# Nanobody mutants against a dinitrogenase iron-molybdenum cofactor biosynthesis domain

The target is a bacterial dinitrogenase iron-molybdenum cofactor biosynthesis domain-containing protein.

Target sequence: MKVMIPVNDSRENVCVSFGRAPYFLIHNTETGSSEFAVNSAAEAQGGAGIKAAQLVVDKGADALVTVRCGQNAADVFKAAGVVIYRADGPSAAENLKALSEGKLSVLTSFHAGFHGKA

Starting nanobody, numbered sequentially rather than by an antibody scheme: EVQLVESGGGVVQPGGSLRLSCAASGFTVGDYDMSWVRQAPGKGPEWVSSISSDDGDTLYADSVKGRFTISRDNSKNTLYLQMNSLRPEDTALYYCARDKIVWSGNSLAVEYDHSSQGTLVTVSS

This is the structural model for those sequences.
């Protein structure tokens, strides 16, 4: 299974921006190997979420681990059969471990309401 | 230097409309989650609406859903709040803010790392 995670500049932590994350971590659960890809969508003037979703699909991902993505990106993933899991903390490595243990929930709200106390 | 300058406040009758503007400088408004926040007299801040940097997805507080519309114009680097069907309880100081979503332990929190000074909206008959 190929798993992708939007990560920040350090490449260690889940980026809270899906479409504008600087990198994607690409992890193969069968080999245990990981690599990183530059997110070409991050520089987009508009539609970064859709463009990032196309990149994830083009890389052949079976799953995405993220804190959010836009509804347009989610529609792309649904059509391509990419399962979206909710990240359960900042560490990409801990999220991969949690995914392998079946502890991550499927992301069902694609624009999370982070602003409950704003 | 990051700056947010809002405008468009004023006095309006119940049922009326106003459009707030928030001009940004020192950063590209489309690259960040942006919010409108209001503070009614004698009350704490209340989140009103946000627009996502990813796809421009929008979110609204229940109290304003169907009446307010957040938008942005990247060519003018400006955020907007269209407020329709205004009610006396919408009376508040309205300001725009740039969101910073951060990890707080294993949970997510929103911080406003830059905000405007605010424009007063008074809904009174």
């Amino acid at each position: 299974m190929k798993v992708m995670i939007p990560v920040n500049d350090s490449r260690e932590n889940v980026c809270v921006s899906f479409g504008r994350a600087p990198y994607f971590l690409i992890h193969n659960t069968e080999t245990g190997s990981s690599e990183f890809a530059v997110n070409s969508a991050a520089e987009a003037q508009g539609g970064a979420g859709i463009k990032a979703a196309q990149l994830v699909v083009d890389k052949g991902a079976d799953a995405l681990v993220t804190v959010r993505c836009g509804q347009n990106a989610a529609d792309v993933f649904k059509a391509a059969g990419v399962v979206i899991y909710r990240a359960d903390g900042p560490s990409a490595a801990e999220n991969l471990k949690a995914l392998s243990e079946g502890k991550l929930s499927v992301l069902t709200s694609f624009h999370a309401g982070f602003h409950g106390k704003a | 230097e990051v700056q947010l300058v809002e405008s468009g406040g004023g006095v309006v009758q119940p049922g009326g409309s106003l459009r707030l503007s928030c001009a940004a400088s020192g950063f590209t408004v489309g690259d960040y989650d942006m919010s409108w926040v209001r503070q009614a007299p004698g009350k704490g801040p209340e989140w009103v609406s946000s627009i996502s940097s990813d796809d421009g997805d929008t979110l609204y507080a229940d109290s304003v859903k169907g009446r307010f519309t957040i938008s942005r114009d990247n060519s003018k680097n400006t955020l907007y709040l269209q407020m329709n069907s205004l009610r006396p309880e919408d009376t508040a100081l309205y300001y725009c803010a740039r969101d910073k979503i951060v990890w707080s332990g294993n949970s997510l929190a929103v911080e406003y790392d830059h905000s405007s000074q605010g424009t007063l909206v008074t809904v009174s008959s």

All structures and statements about binding here come from computation, not from experiment.

## 1. L59N/W103M

The L59N/W103M mutant is predicted to bind worse than its parent, the starting nanobody. In the parent, binder Leu59 rests against target His111, while binder Trp103 hydrogen-bonds to the backbone of target Val14 and lies against Val14, Val16, Val67, Gly89 and Pro90. The mutant cannot be placed reliably. Removing a broad ring from this nonpolar patch is a plausible cost, but Asn59 may contribute.

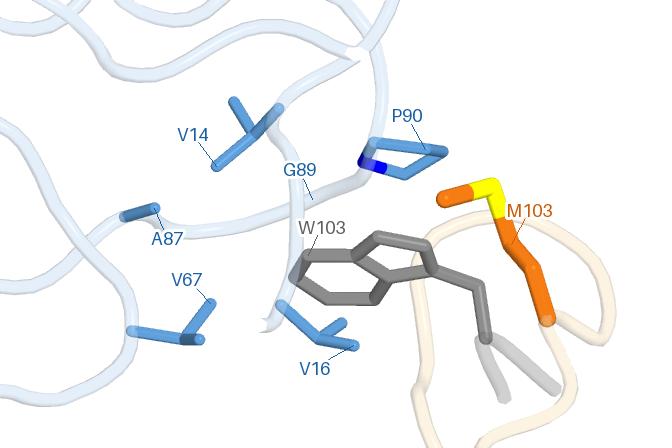
W103M overlaid on the parent's pose, with the old side chain gray, the new one orange and target residues, including Val14, Val16, Val67 and Pro90, blue. The close-ups each come from a single predicted structure, whose polar contacts are dashed; the text goes by what most predictions agree on, which may be fewer bonds.

## 2. W103Y

W103Y gives a poorer predicted binder than the parent. Its pose is too uncertain to assign contacts to binder Tyr103. Aromatic character alone seems insufficient here, perhaps because tyrosine cannot both cover the target's valines and reach the Val14 backbone as tryptophan does.

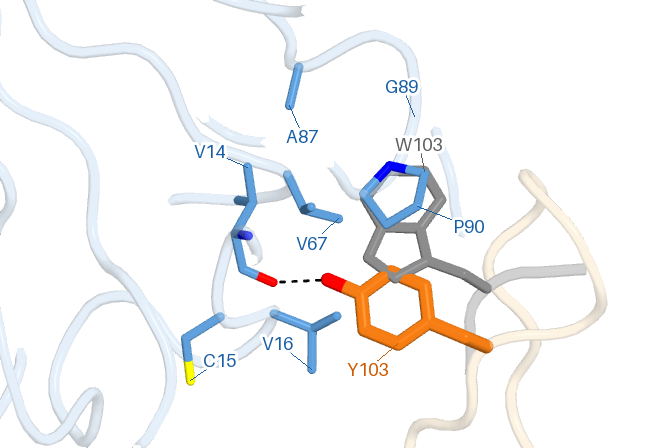
W103Y with target Val14, Val16, Val67, Gly89 and Pro90.

## 3. D31K

With D31K, the nanobody is predicted to bind far better, and this mutant becomes the parent. Binder Asp31 forms a salt bridge with target Arg20; Lys31 instead lies along Arg20 and pairs with target Glu43. Lysine's length probably lets it contact one residue while carrying its charge to the other.

Elsewhere, binder Asp55 gains contact with target Gly47 and a hydrogen bond to the Ala48 backbone, and binder Tyr112 meets target His115. Binder Asp54 gives up its bonds to target Arg68 and the Phe18 backbone.

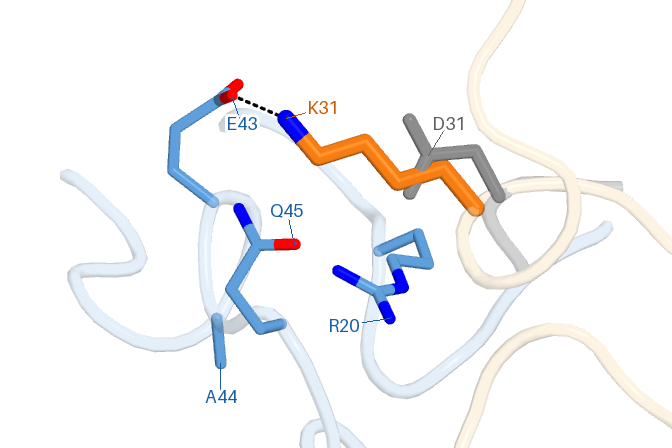
D31K with target Arg20, Glu43, Ala44 and Gln45.

## 4. D54S

The D54S mutant is predicted to bind worse. Binder Asp54 hydrogen-bonds to target Ser17 and the Gly19 backbone, whereas Ser54 keeps only the main-chain bond to target Ala48. Neighboring binder Asp55 also loses its bond to that alanine. Serine is probably too short, and lacks the charge, to replace a carboxylate among these loop donors.

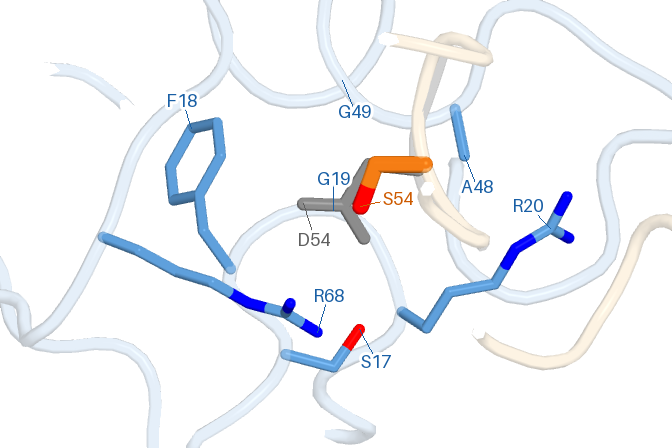
D54S among target Ser17, Gly19, Ala48 and Arg68.

## 5. W103H

W103H makes a far poorer predicted binder. No dependable pose emerges to compare with tryptophan's contacts on the target's valine patch. Histidine can still donate a hydrogen bond, so the result suggests that tryptophan's size and nonpolar surface matter.

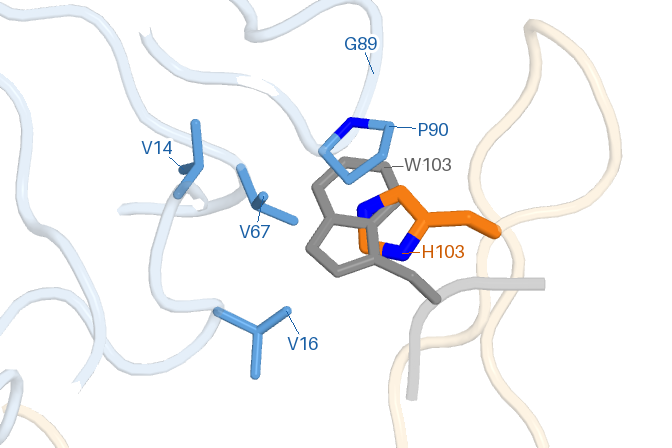
W103H beside target Val14, Val16, Val67, Gly89 and Pro90.

## 6. D33L/N106S

The D33L/N106S mutant is predicted to bind far worse. In the parent, binder Asp33 forms a salt bridge with target Arg68, and binder Asn106 touches target Gly89. The mutant's placement is uncertain. Leucine cannot pair with arginine's charge, which is a likely cost, although neither mutation is tested alone.

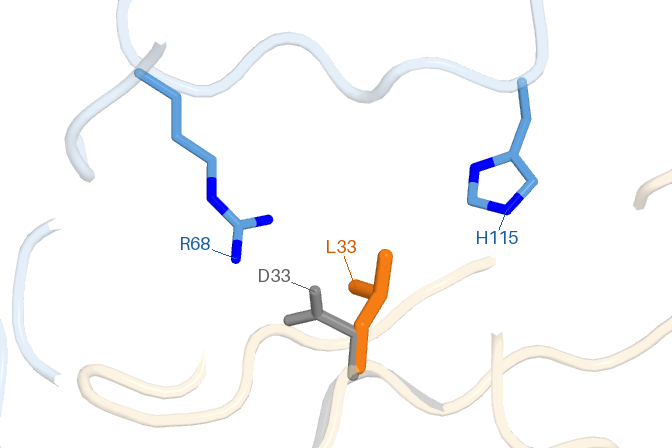
D33L overlaid on the parent's pose, with target Arg68 and His115.

## 7. L59W/V102Y

L59W/V102Y yields a better predicted binder, and both mutations are carried forward. Where binder Leu59 touches only target His111, Trp59 spreads across His111, Ala112 and Gly113 and hydrogen-bonds to the His111 backbone. Binder position 102 has no persistent target contact as either valine or tyrosine. Binder Asp54 regains its salt bridge with target Arg68, while binder Asn106 leaves target Gly89. The broad indole is the more apparent explanation, but its effect is not isolated.

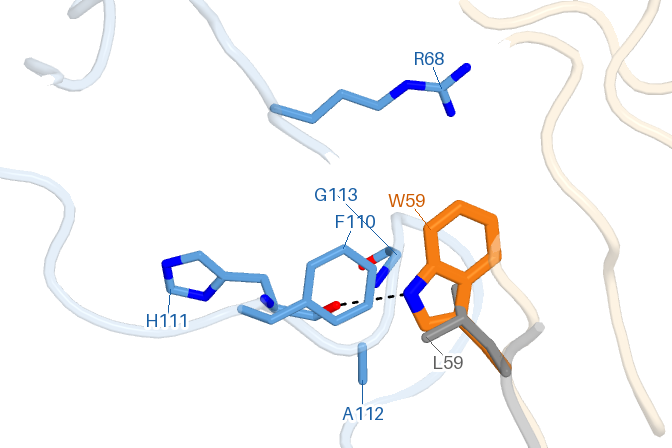
L59W with target His111, Ala112 and Gly113.

## 8. G30V/V110I

The G30V/V110I mutant is predicted to bind better and becomes the parent. Binder Val30 keeps glycine's backbone hydrogen bond to target Arg20 and adds contact with target Gln45. Binder Ile110 sits against target Phe114 and His115, as valine does. Each mutation adds nonpolar bulk while preserving existing contacts, so either or both may improve the fit.

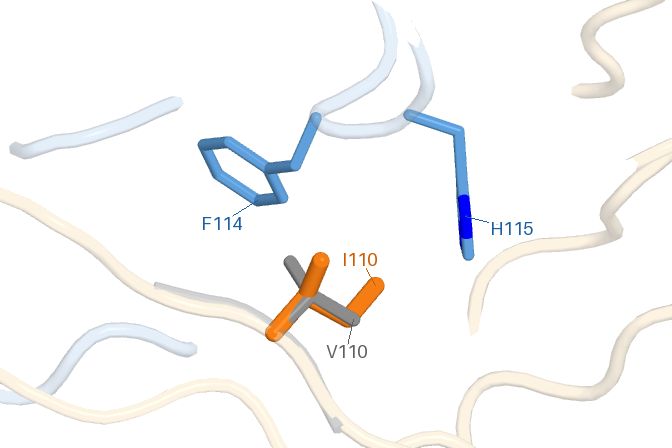
V110I with target Phe114 and His115.

## 9. V30H/S53I

Combining V30H and S53I produces a far poorer predicted binder. Binder His30 still touches target Gln45 but loses the backbone bond to Arg20. Binder Ile53 keeps its own backbone bond to Arg20 and adds contact with that residue and target Ser17. However, binder Lys31 no longer lies against target Arg20 and Glu43, and binder Trp103 loses target Val16. One or both larger side chains may displace their neighbors.

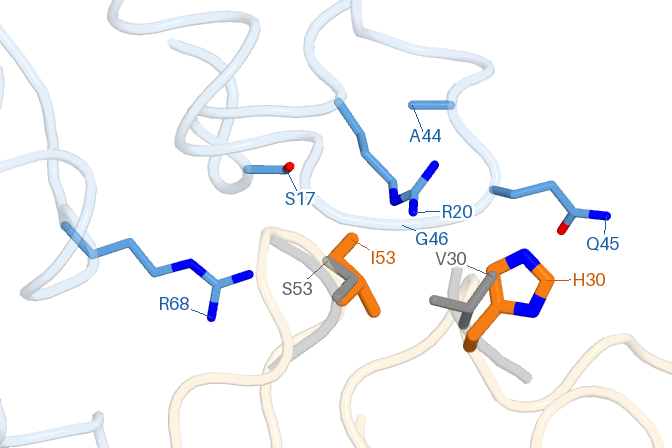
V30H/S53I with target Ser17, Arg20, Gln45 and Arg68.

## 10. D55L/W59A

The D55L/W59A mutant is predicted to bind far worse. Binder Asp55 hydrogen-bonds to the backbone of target Ala48, Gly49 and Ile50. Leu55 touches target Gly49, Ile50, Gly70, Asn72 and Ala73 but makes none of those bonds. Binder Ala59 only grazes target Ala112, giving up tryptophan's coverage and hydrogen bond. Binder Val30 also loses its bond to target Arg20, and binder Lys31 its packing against target Glu43. Nonpolar contact seems a poor substitute for satisfying backbone amides, though both mutations may contribute.

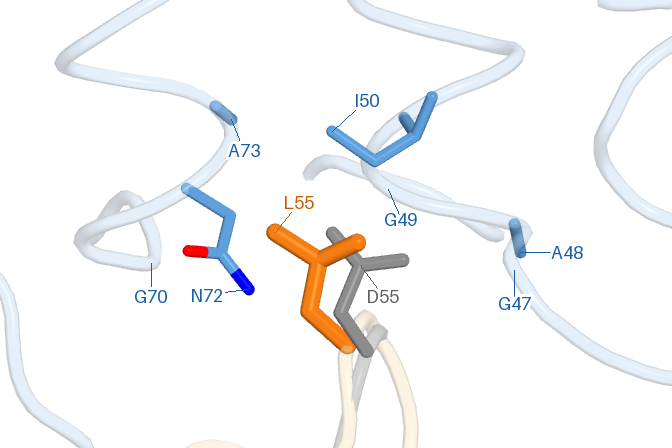
D55L among target Ala48, Gly49, Ile50, Gly70, Asn72 and Ala73.

## 11. V30L/D55T

V30L/D55T is a far poorer predicted binder than the parent. Binder Leu30 retains contact with target Gln45 but, like histidine, loses the backbone bond to Arg20. Binder Thr55 touches only target Gly70, without aspartate's bonds to the Ala48–Ile50 backbone, and binder Asp54 loses its main-chain bond to Ala48. A hydroxyl apparently cannot reproduce the carboxylate's network, although the cost cannot be divided between the mutations.

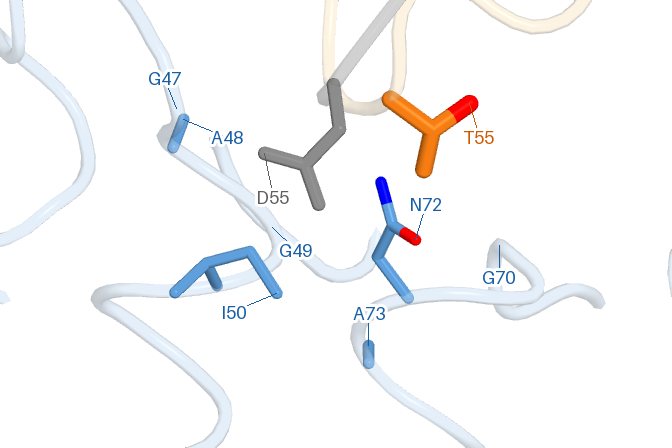
D55T with target Gly47, Ala48, Gly49, Ile50 and Gly70.

## 12. I110L/Y112R

The I110L/Y112R mutant is predicted to bind about as well as the parent, which is retained. Binder Leu110 only brushes target Phe114, His115 and Lys117, giving up isoleucine's closer fit. Binder Arg112 exchanges tyrosine's packing and hydrogen bond with target His115 for bonds to the His115 and Lys117 backbone and contact with Ala118. Binder Asp33 and Trp47 gain hydrogen bonds to target His115, while binder Trp59 loses target Gly113. The new polar contacts may offset the looser packing.

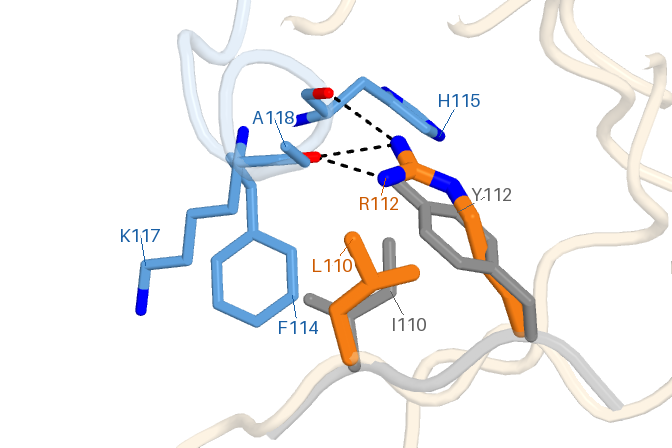
I110L/Y112R with target Phe114, His115, Lys117 and Ala118.

## 13. S53E

S53E leaves predicted binding essentially unchanged and is not carried forward. Binder Glu53 keeps serine's backbone bond to target Arg20, rests against that residue, and adds a hydrogen bond to target Ser17 and a salt bridge with Arg68. Binder Asp54 and Asp55 gain some packing, but Asp54 loses its bonds to target Ser17 and Gly49. The adjacent acids may compete, redistributing interactions without a net gain.

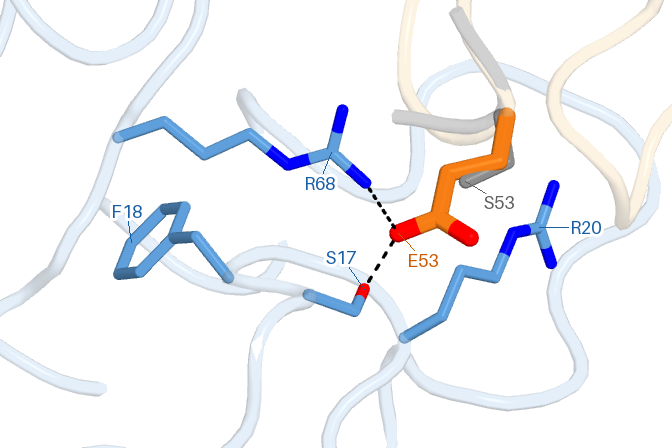
S53E beside target Ser17, Phe18, Arg20 and Arg68.

## 14. S52N/W59S

S52N/W59S is a comparable predicted binder, and the parent stays. Binder Asn52 settles against target Arg68, which serine scarcely reaches. Binder Ser59 loses tryptophan's contacts apart from a glancing one with target Gly113, and binder Trp103 loses target Val16. Either Asn52 compensates or Trp59 matters less than its footprint suggests; the contacts do not settle which.

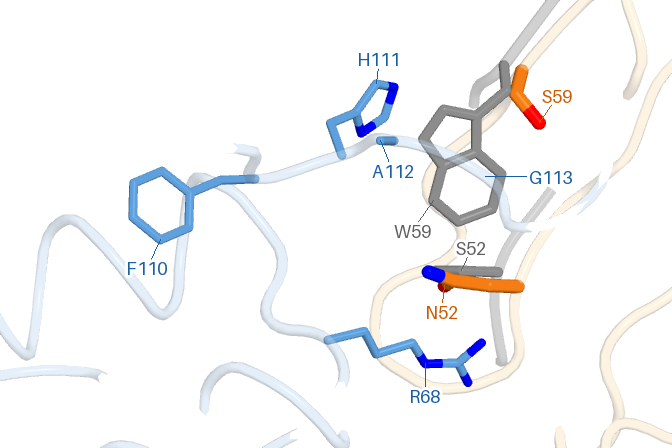
S52N/W59S with target Arg68, His111, Ala112 and Gly113.

## 15. I101L/I110R

With I101L/I110R, the nanobody is predicted to bind worse. Binder Leu101 touches target Val16 and Phe114, as isoleucine does. Binder Arg110 keeps contact with target His115 and hydrogen-bonds to it and to the Phe114 backbone, but no longer packs against Phe114. Packing is also lost between binder Lys31 and target Glu43, and between binder Trp59 and target Gly113. Reduced nonpolar cover of Phe114 may contribute, as may the altered shape at binder position 101.

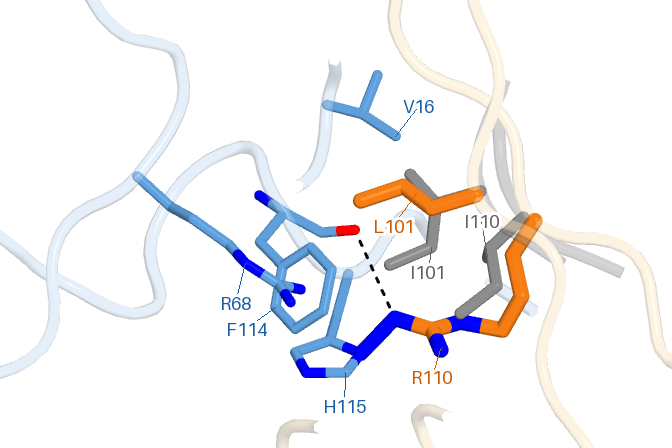
I101L/I110R with target Val16, Arg68, Phe114 and His115.

## The resulting design and the target's preferences

The best design overall is mutant 8, which carries G30V/D31K/L59W/V102Y/V110I. It is predicted to bind far better than the starting nanobody, and its interface is modelled with moderate confidence.

Final sequence: EVQLVESGGGVVQPGGSLRLSCAASGFTVVKYDMSWVRQAPGKGPEWVSSISSDDGDTWYADSVKGRFTISRDNSKNTLYLQMNSLRPEDTALYYCARDKIYWSGNSLAIEYDHSSQGTLVTVSS

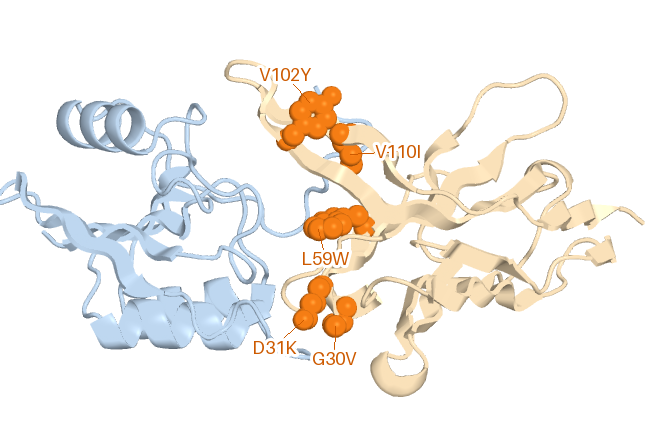
The whole final complex, with the target pale blue, the binder pale orange and side chains that differ from the start as orange spheres.

The predictions favor tryptophan at binder position 103, covering target Val14, Val16, Val67 and Pro90 while bonding to the Val14 backbone. Beside it, aliphatic binder residues Ile101, Leu108 and Ile110 surround target Phe114, and binder Ser35, Ser50, Asp99 and Tyr112 supply hydrogen bonds to target His115.

On the polar side, single mutations support a long, basic lysine at binder position 31, reaching target Glu43, and aspartate at 54, facing target Ser17 and Gly19. Paired mutations point less directly to binder Asp33 for target Arg68, binder Asp55 for the target's Ala48–Ile50 backbone, and a compact valine at binder position 30. Binder Trp59 fits the target's His111 loop but may be replaceable.

The predictions argue against smaller rings at binder position 103 and against removing the carboxylate at 54. More tentatively, they disfavor neutral residues at 33 and 55 and side chains larger than valine at 30. Added contacts appear to offer little when they displace the hydrogen bonds and close packing already in place.